An antibody Fv against a Mycolicibacterium hemerythrin domain-containing protein

The starting design is an antibody Fv that sits on a largely helical, acidic face of a hemerythrin domain-containing protein from Mycolicibacterium. All structures and binding effects described here are computed, and none is measured.

Target sequence: MPLLRDYIAEHERAVDHGREAVRALDRGELDAARQLVAAMFEELRSHWQGEENGLFAVMHDDDLYAEHIDPLVAEHRELAAFLEVVDLSDPDDQKRLRAEIEELYMHIAKEEDGLFPAALTALDGADWDAAMAGWQAAHPGREMIR

Starting Fv: VH: EVKLLESGPGLVQPSQTLSLTCTVSGFSLTSFIVSWVRQPPGKGLEWIAAIDSDGDTYYNSALKSRLSINRDTSKSQVFLKMNSLQTEDTAIYFCTRSRKYDPPFYWGPGTMVTVSS VL: DIQMTQSPPSLSASLGDKVTITCQASQDIKEYLAWYQQKPGKAPRQLIRYVTILKLGTPSRFSGSGSGRDFSFSISNVASEDIASYYCLQWYSPWTFGAGTKLEIK

Folding the sequences together gives this model.
């Protein structure tokens, strides 16, 4: 499904930046780590907007899916709040960043292994059109994969 | 298919106790928060009270001493009582559904309560 | 105990205008901010939650922004069906609504 491949690619890019940020921290390269965290956060912002106004918005009217979507949006906001103020010169923030990247893997698994397969079963063509329009609004000028 | 419907006395006298019922359908009270919100004529919205999925109760601090919220999950009903009514309590009373991470989307049509001698 | 200061209390616009309504919270509410539309004699209708998430069926000319304490809601290309009162709601703690903004078309 075209839209889902875009979300998955966005997940992979964000995770790649996060993993590289941790490697930079391991080497004591704080400025490189800061740049990688900023890149991860920028990718995540547009990704979250594309999910929240796209697939999540379309599925949220069904209580079955809303129950799973609401905690995911809360997780988006909690990570955003941390990334907005993270200070990598603080060892506690470095430790929290590593924990948050591990949380991000589990968050992505909830989406890719749970919600996305449910969407393939539950949504019709009009639903997919609405979800894709929400994604496109969050990514002006970008072409969908496929 | 989710519906909420308020019912109440319409007209009550000052110093009396208001009793309102919200009857819900299409969902279980054990899975959602139900809140009461009021709106005096020509004025804004004021949250009054809530009962969550576990049955825990929450009240607007300014009104708390006069309020009681309860439910009967087997009848799909939520009850609001407000003691010592005054004319300032004249309002449309709405019930509405929410979750911890999801603000209200489904509302009842509201029931008008007039407090007058 | 969180106060929501909503401005302006009323607004008069021409069709096609862009209008902006603001809400300021008395403390940090992060992004637990929603916007509601209410037409006379009707229950409030959710337009936006989490500052920026449009409820399905909300026209794309509605938008929200802000974080922390300061939030904005905008309608681009105002249409006659937008005549209504608009309220912000914080749900970071026990709910508090803004006082409302009445939008009229001149």
């Amino acid at each position: 499904m075209p839209l889902l491949r875009d979300y998955i690619a966005e997940h992979e890019r964000a995770v790649d930046h996060g993993r590289e940020a941790v490697r930079a921290l391991d080497r004591g390269e704080l400025d490189a780590a800061r740049q990688l965290v900023a890149a991860m956060f920028e990718e995540l912002r547009s990704h979250w907007q594309g999910e929240e106004n796209g697939l999540f918005a379309v599925m949220h009217d069904d209580d079955l899916y809303a129950e799973h979507i609401d905690p995911l949006v809360a997780e988006h906001r909690e990570l955003a709040a941390f990334l907005e103020v993270v200070d990598l010169s603080d060892p506690d923030d470095q430790k929290r960043l590593r924990a948050e990247i591990e949380e991000l893997y589990m968050h992505i698994a909830k989406e890719e292994d749970g919600l996305f397969p449910a969407a393939l079963t539950a949504l019709d063509g009009a639903d997919w059109d609405a979800a894709m329009a929400g994604w496109q609004a969050a990514h002006p000028g970008r072409e969908m994969i496929r | 298919e989710v519906k909420l419907l308020e019912s109440g006395p319409g007209l009550v006298q000052p110093s009396q106790t208001l009793s309102l019922t919200c009857t819900v359908s299409g969902f279980s009270l054990t899975s959602f928060i139900v809140s009461w919100v009021r709106q005096p004529p020509g004025k804004g919205l004021e949250w009054i009270a809530a009962i969550d999925s576990d049955g825990d109760t929450y009240y607007n601090s300014a009104l708390k001493s006069r309020l009681s919220i309860n439910r009967d999950t087997s009848k799909s009903q939520v009850f609001l009582k407000m003691n010592s009514l005054q004319t300032e309590d004249t309002a449309i009373y709405f019930c509405t559904r929410s979750r911890k991470y999801d603000p209200p989307f489904y509302w009842g049509p509201g029931t008008m309560v007039t407090v007058s001698s | 105990d969180i106060q929501m200061t909503q401005s302006p209390p009323s607004l008069s616009a021409s069709l096609g205008d862009k209008v902006t309504i603001t809400c300021q919270a008395s403390q940090d509410i992060k992004e637990y901010l929603a916007w509601y539309q209410q037409k006379p004699g009707k229950a409030p209708r959710q337009l936006i939650r989490y500052v920026t998430i449009l409820k399905l069926g909300t026209p794309s000319r509605f938008s929200g922004s802000g974080s922390g304490r300061d939030f904005s809601f905008s309608i681009s290309n105002v249409a006659s069906e937008d005549i209504a009162s608009y309220y912000c709601l914080q749900w970071y703690s026990p709910w508090t609504f803004g006082a409302g903004t009445k939008l009229e078309i001149k």

HC and LC mark the binder's heavy and light chains, each numbered sequentially rather than by an antibody scheme. From CDR-H3, HC Arg97 and HC Arg99 form salt bridges with target Asp63 and Asp70, respectively. CDR-L2 lies against target Glu52, Asn53, Val73 and Arg77, and CDR-L1 also reaches that arginine.

The first candidate combines HC p.Asp102Ser and HC p.Phe105Glu in CDR-H3. The aspartate rests against target Asp70, while the phenylalanine has no steady contact. With these mutations, affinity for the target will probably increase, and both enter the parent sequence, the running best on which each candidate is built. The serine only grazes target Asp70, the glutamate brushes target His60, and HC Arg99 gains a salt bridge to target Asp63, although LC Lys55 loses its hydrogen bond to target His60. Relief of repulsion between carboxylates is plausible, but neither mutation can be credited alone.

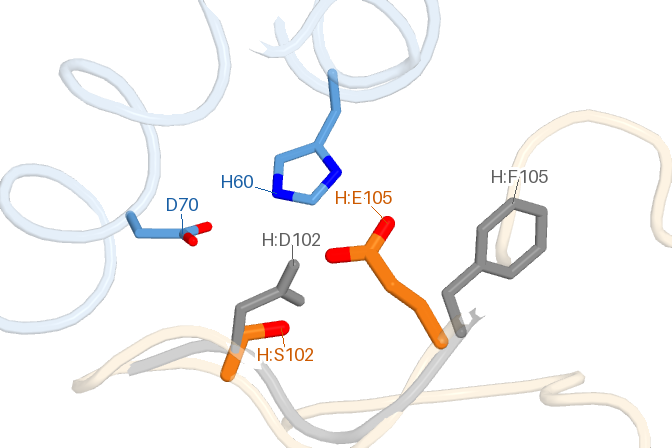
HC p.Asp102Ser and HC p.Phe105Glu, with old side chains in gray, new ones in orange, and target His60 and Asp70 in blue. Here and below, any dashes link polar atoms that lie close in one sampled model; a bond that most other predictions lack is treated as absent in the text.

HC p.Arg97Tyr replaces a CDR-H3 arginine paired with target Asp63. Binding-wise, the variant is predicted to be severely impaired. No reliable pose emerges, presumably because a neutral ring cannot stand in for the charge pair.

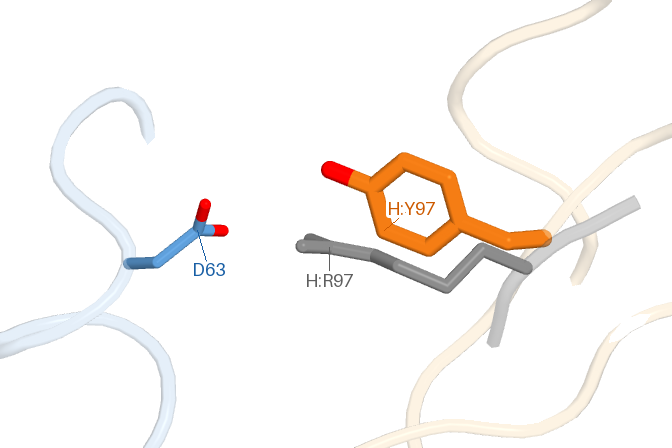
HC p.Arg97Tyr beside target Asp63.

HC p.Tyr101Arg changes a CDR-H3 ring lying across target Asp70, Pro71 and Ala74. The predicted effect on binding is about neutral, and the parent sequence stays. The arginine finds no steady partner, while LC Leu56 picks up target Val58. The ring's packing therefore seems dispensable.

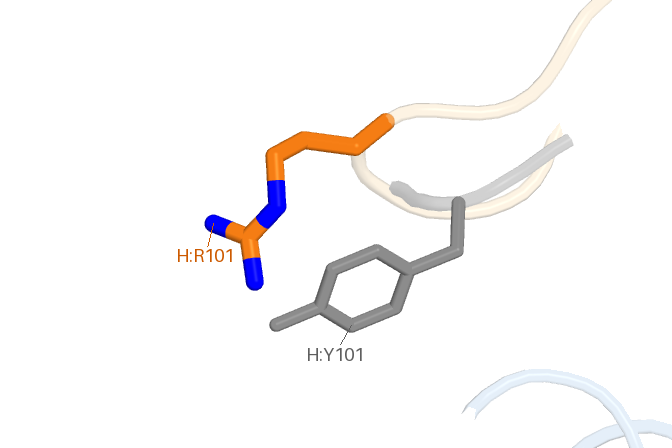
HC p.Tyr101Arg, with the old binder laid onto the new pose and no target residue near enough to draw.

HC p.Arg99Lys alters the CDR-H3 residue that bridges target Asp63 and Asp70, hydrogen-bonds to the former's backbone and touches target Ala66. With lysine here, affinity will probably fall sharply. The Fv cannot be placed with confidence, suggesting that charge is insufficient without arginine's broad, hydrogen-bonding guanidinium group.

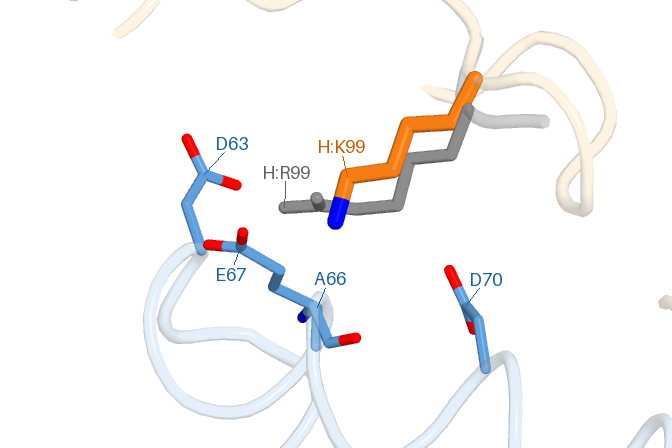
HC p.Arg99Lys with target Asp63, Ala66, Glu67 and Asp70.

LC p.Leu56Asp swaps a CDR-L2 leucine that leans on target Asp61. In binding terms, this variant is modelled as much weaker. Its pose is uncertain, but a carboxylate so near the target's aspartate would likely be repelled.

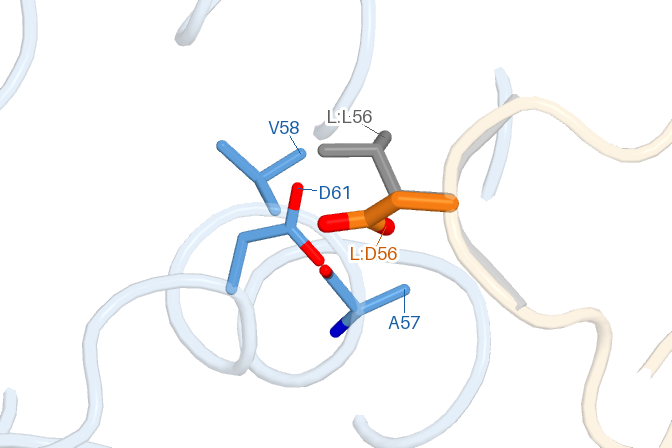
LC p.Leu56Asp laid onto the parent sequence's pose, with target Ala57, Val58 and Asp61.

LC p.Thr52Asp changes a CDR-L2 residue joined to target Asn53 by a backbone hydrogen bond. The computed effect on binding is negative. The aspartate keeps that bond and adds a salt bridge to target Arg77, but it sits near target Glu52, and LC Glu31 loses its packing against the arginine. Those costs apparently outweigh the new bridge.

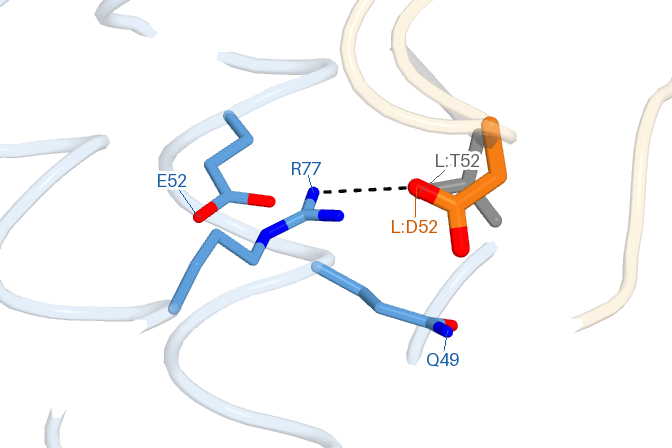
LC p.Thr52Asp with target Gln49, Glu52 and Arg77.

HC p.Glu105Asp comes with LC p.Trp91Tyr. The CDR-H3 glutamate just brushes target His60, and the CDR-L3 tryptophan has no steady target contact. Given both mutations, affinity will probably drop steeply. HC Asp105 lies near the like charge of target Asp63, LC Tyr91 finds no lasting partner, and HC Ser102 gains a hydrogen bond to target Asp70. Repulsion or altered packing within the Fv could be responsible, and the pairing leaves that open.

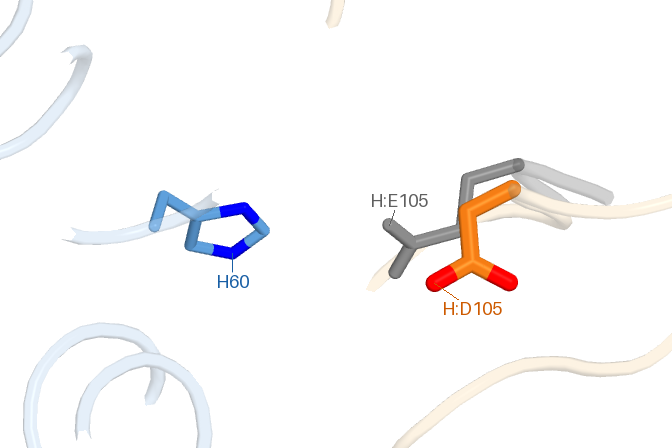
HC p.Glu105Asp beside target His60.

LC p.Arg49Leu replaces a framework arginine that lies against target His60 and hydrogen-bonds to it. Binding-wise, the variant is expected to be greatly impaired. There is no dependable pose, perhaps because leucine offers neither the reach nor the hydrogen bond.

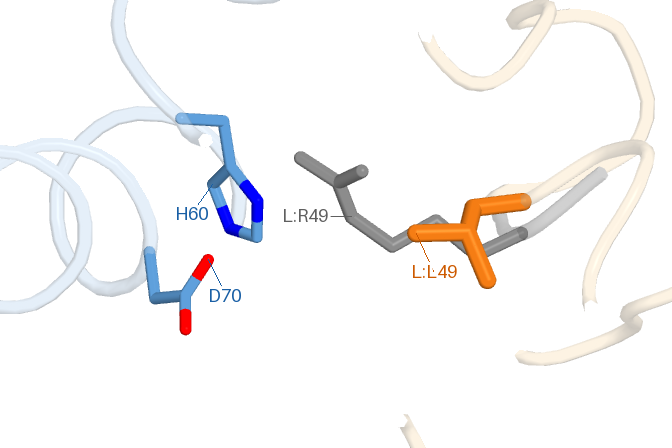
LC p.Arg49Leu laid onto the parent sequence's pose, with target His60 and Asp70.

LC p.Glu31Arg and LC p.Leu54Val arrive together. The CDR-L1 glutamate forms a salt bridge with target Arg77, and the CDR-L2 leucine has a backbone hydrogen bond with target Asn53. Their predicted effect on binding is strongly negative, and the complex is left poorly defined. Arginine facing arginine may be unfavorable, or the branched valine may strain its loop; the contributions cannot be separated.

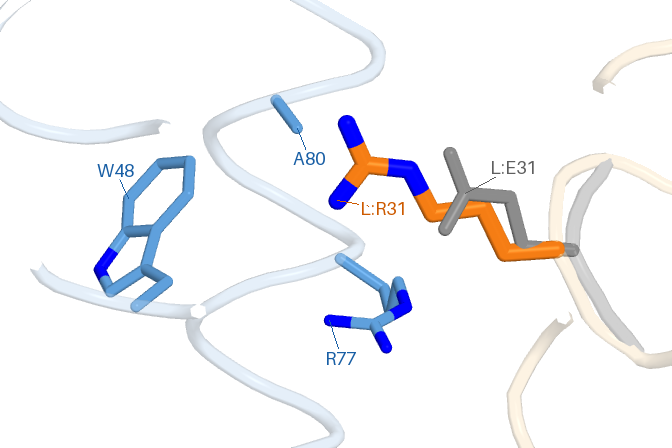
LC p.Glu31Arg laid onto the parent sequence's pose, with target Trp48, Arg77 and Ala80.

LC p.Tyr50Asp exchanges the CDR-L2 tyrosine that covers target Val73 and Arg77 and shares a backbone hydrogen bond with the latter. With aspartate there, affinity will probably decrease greatly. No convincing pose results, which suggests that this patch needs a broad packing surface more than a countercharge.

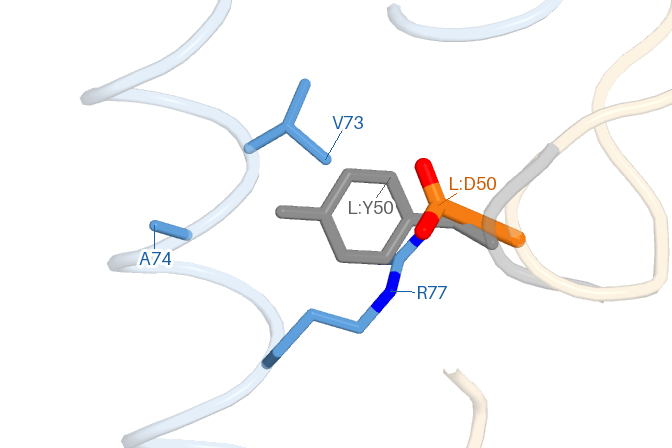
LC p.Tyr50Asp with target Val73, Ala74 and Arg77.

HC p.Arg97Lys and LC p.Thr52Val alter, respectively, a salt-bridge partner of target Asp63 and a backbone hydrogen-bond partner of target Asn53. For binding, this variant is predicted to be far poorer. Its placement is unresolved. Lysine may fit the aspartate badly, or the threonine hydroxyl may matter, but neither change is isolated.

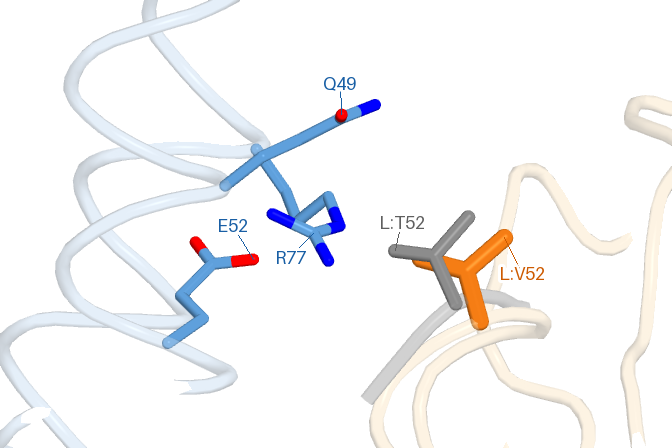
LC p.Thr52Val with target Gln49, Glu52 and Arg77.

HC p.Arg99His returns to the arginine spanning target Asp63 and Asp70. The modelled effect on binding is negative. Histidine touches and hydrogen-bonds to target Asp70, but the salt bridges are gone, and HC Glu105 now lies near the like charge of target Asp61. As with lysine, the likely shortfall is an inability to span the aspartates as arginine does.

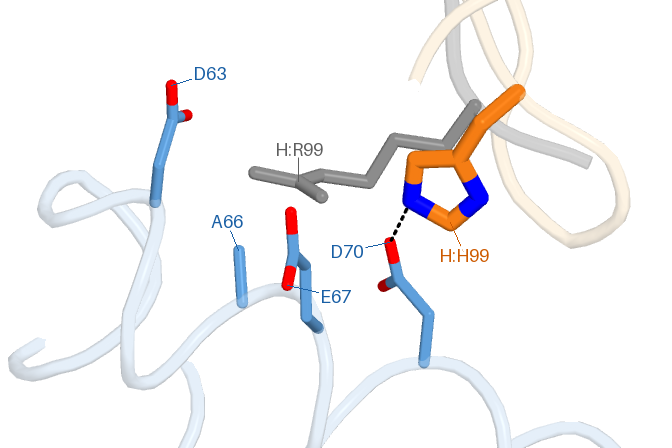
HC p.Arg99His with target Asp63, Ala66, Glu67 and Asp70.

HC p.Ser102Gly replaces the CDR-H3 serine that grazes target Asp70. With glycine in its place, affinity will probably fall a long way. No trustworthy pose is found, and so slight a contact does not explain the loss. Glycine may loosen the loop, whereas serine could preserve its shape without the original aspartate's charge.

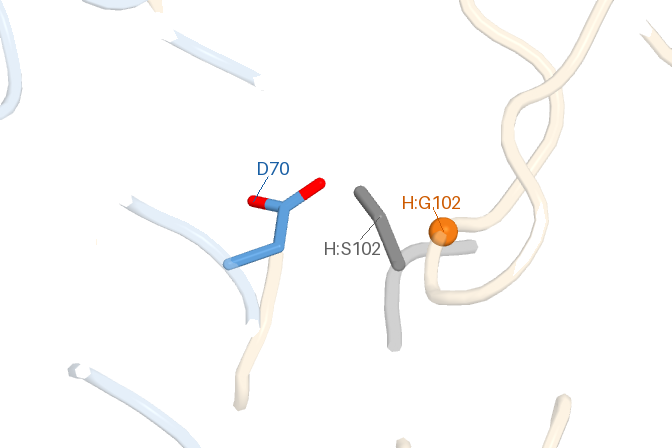
HC p.Ser102Gly beside target Asp70.

LC p.Thr52Glu revisits the CDR-L2 threonine and its backbone bond with target Asn53. Binding-wise, the variant is computed to be heavily impaired. The pose is too uncertain to read, but together with the aspartate result it suggests that an acid is unwelcome beside target Glu52.

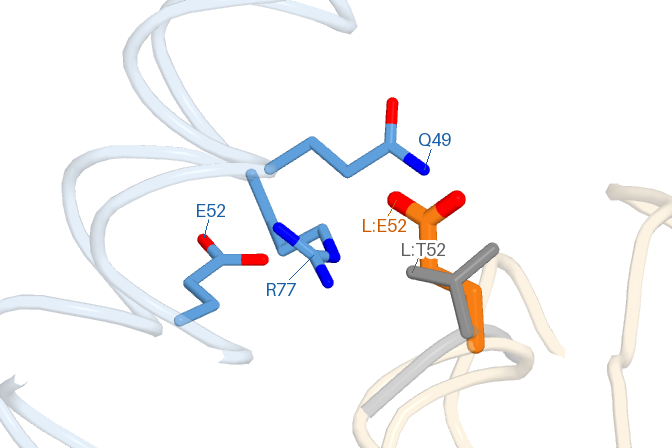
LC p.Thr52Glu with target Gln49, Glu52 and Arg77.

LC p.Leu54Tyr changes the CDR-L2 leucine whose contact is a backbone hydrogen bond with target Asn53. The predicted effect on binding is positive, and the mutation joins the parent sequence. Tyrosine keeps the bond and also settles against the asparagine, while LC Thr52 gains a hydrogen bond to target Gln49. LC Tyr50 loses its backbone bond with target Arg77, and LC Leu56 leaves target Asp61. The larger side chain may seat the loop better overall.

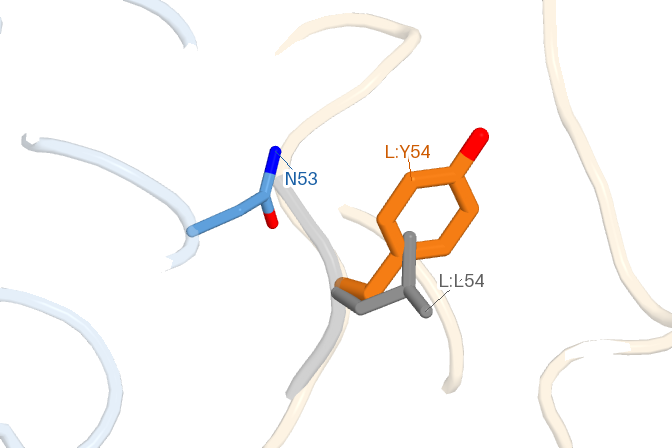
LC p.Leu54Tyr beside target Asn53.

LC p.Glu31Gly removes the CDR-L1 side chain that lies along target Arg77 and pairs with its charge. With this mutation, affinity will probably increase, and it too is carried forward. Glycine has no steady contact, but neighboring LC Lys30 gains a salt bridge to target Glu78. LC Tyr50 recovers its backbone bond with target Arg77 and LC Leu56 meets target Ala57, although LC Tyr54 loses its packing against target Asn53. Extra room or flexibility, which neither glutamate nor arginine offers, may let the light chain settle differently.

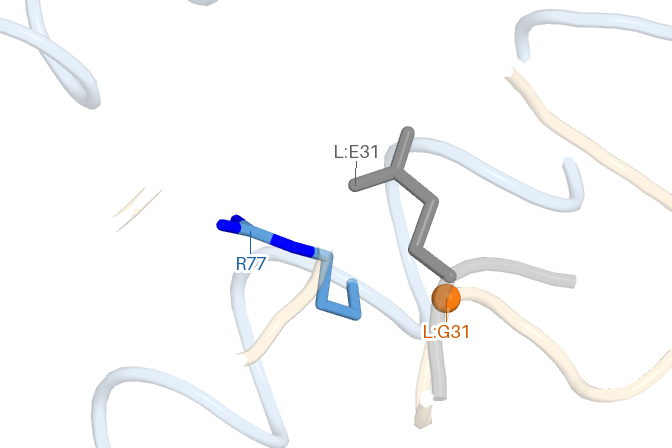
LC p.Glu31Gly beside target Arg77.

The best design overall carries HC p.Asp102Ser, HC p.Phe105Glu, LC p.Leu54Tyr and LC p.Glu31Gly. It is predicted to bind far better than the starting Fv, and its interface is confidently modelled.

Final Fv: VH: EVKLLESGPGLVQPSQTLSLTCTVSGFSLTSFIVSWVRQPPGKGLEWIAAIDSDGDTYYNSALKSRLSINRDTSKSQVFLKMNSLQTEDTAIYFCTRSRKYSPPEYWGPGTMVTVSS VL: DIQMTQSPPSLSASLGDKVTITCQASQDIKGYLAWYQQKPGKAPRQLIRYVTIYKLGTPSRFSGSGSGRDFSFSISNVASEDIASYYCLQWYSPWTFGAGTKLEIK

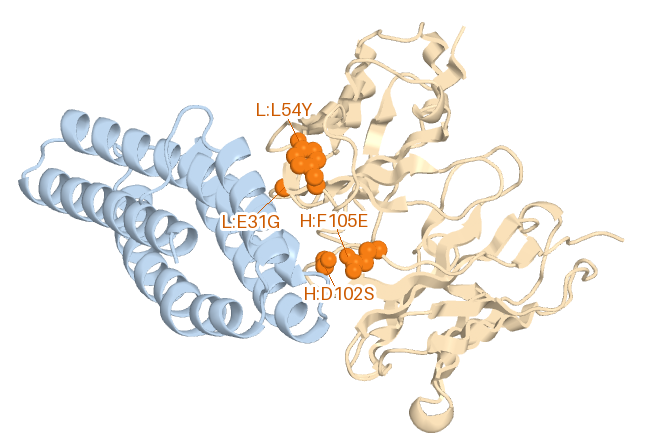
The final complex, with the target in pale blue, the binder in pale orange and side chains that differ from the start as orange spheres.

For this target, the predictions favor arginines at HC 97 and HC 99 facing the acidic patch of target Asp63 and Asp70; at HC 99, even lysine falls short. Nearby they prefer serine at HC 102, adopted together with glutamate at HC 105, while HC 101 accepts tyrosine or arginine. On the light chain they favor LC Arg49 against target His60, the ring of LC Tyr50 over target Val73 and Arg77, neutral, polar LC Thr52 near target Gln49, aromatic LC Tyr54 by target Asn53, and hydrophobic LC Leu56. Glycine is preferred at LC 31, with LC Lys30 reaching target Glu78. The predictions argue against glycine at HC 102 and against acids at LC 50, 52 and 56, even where a salt bridge to target Arg77 is on offer.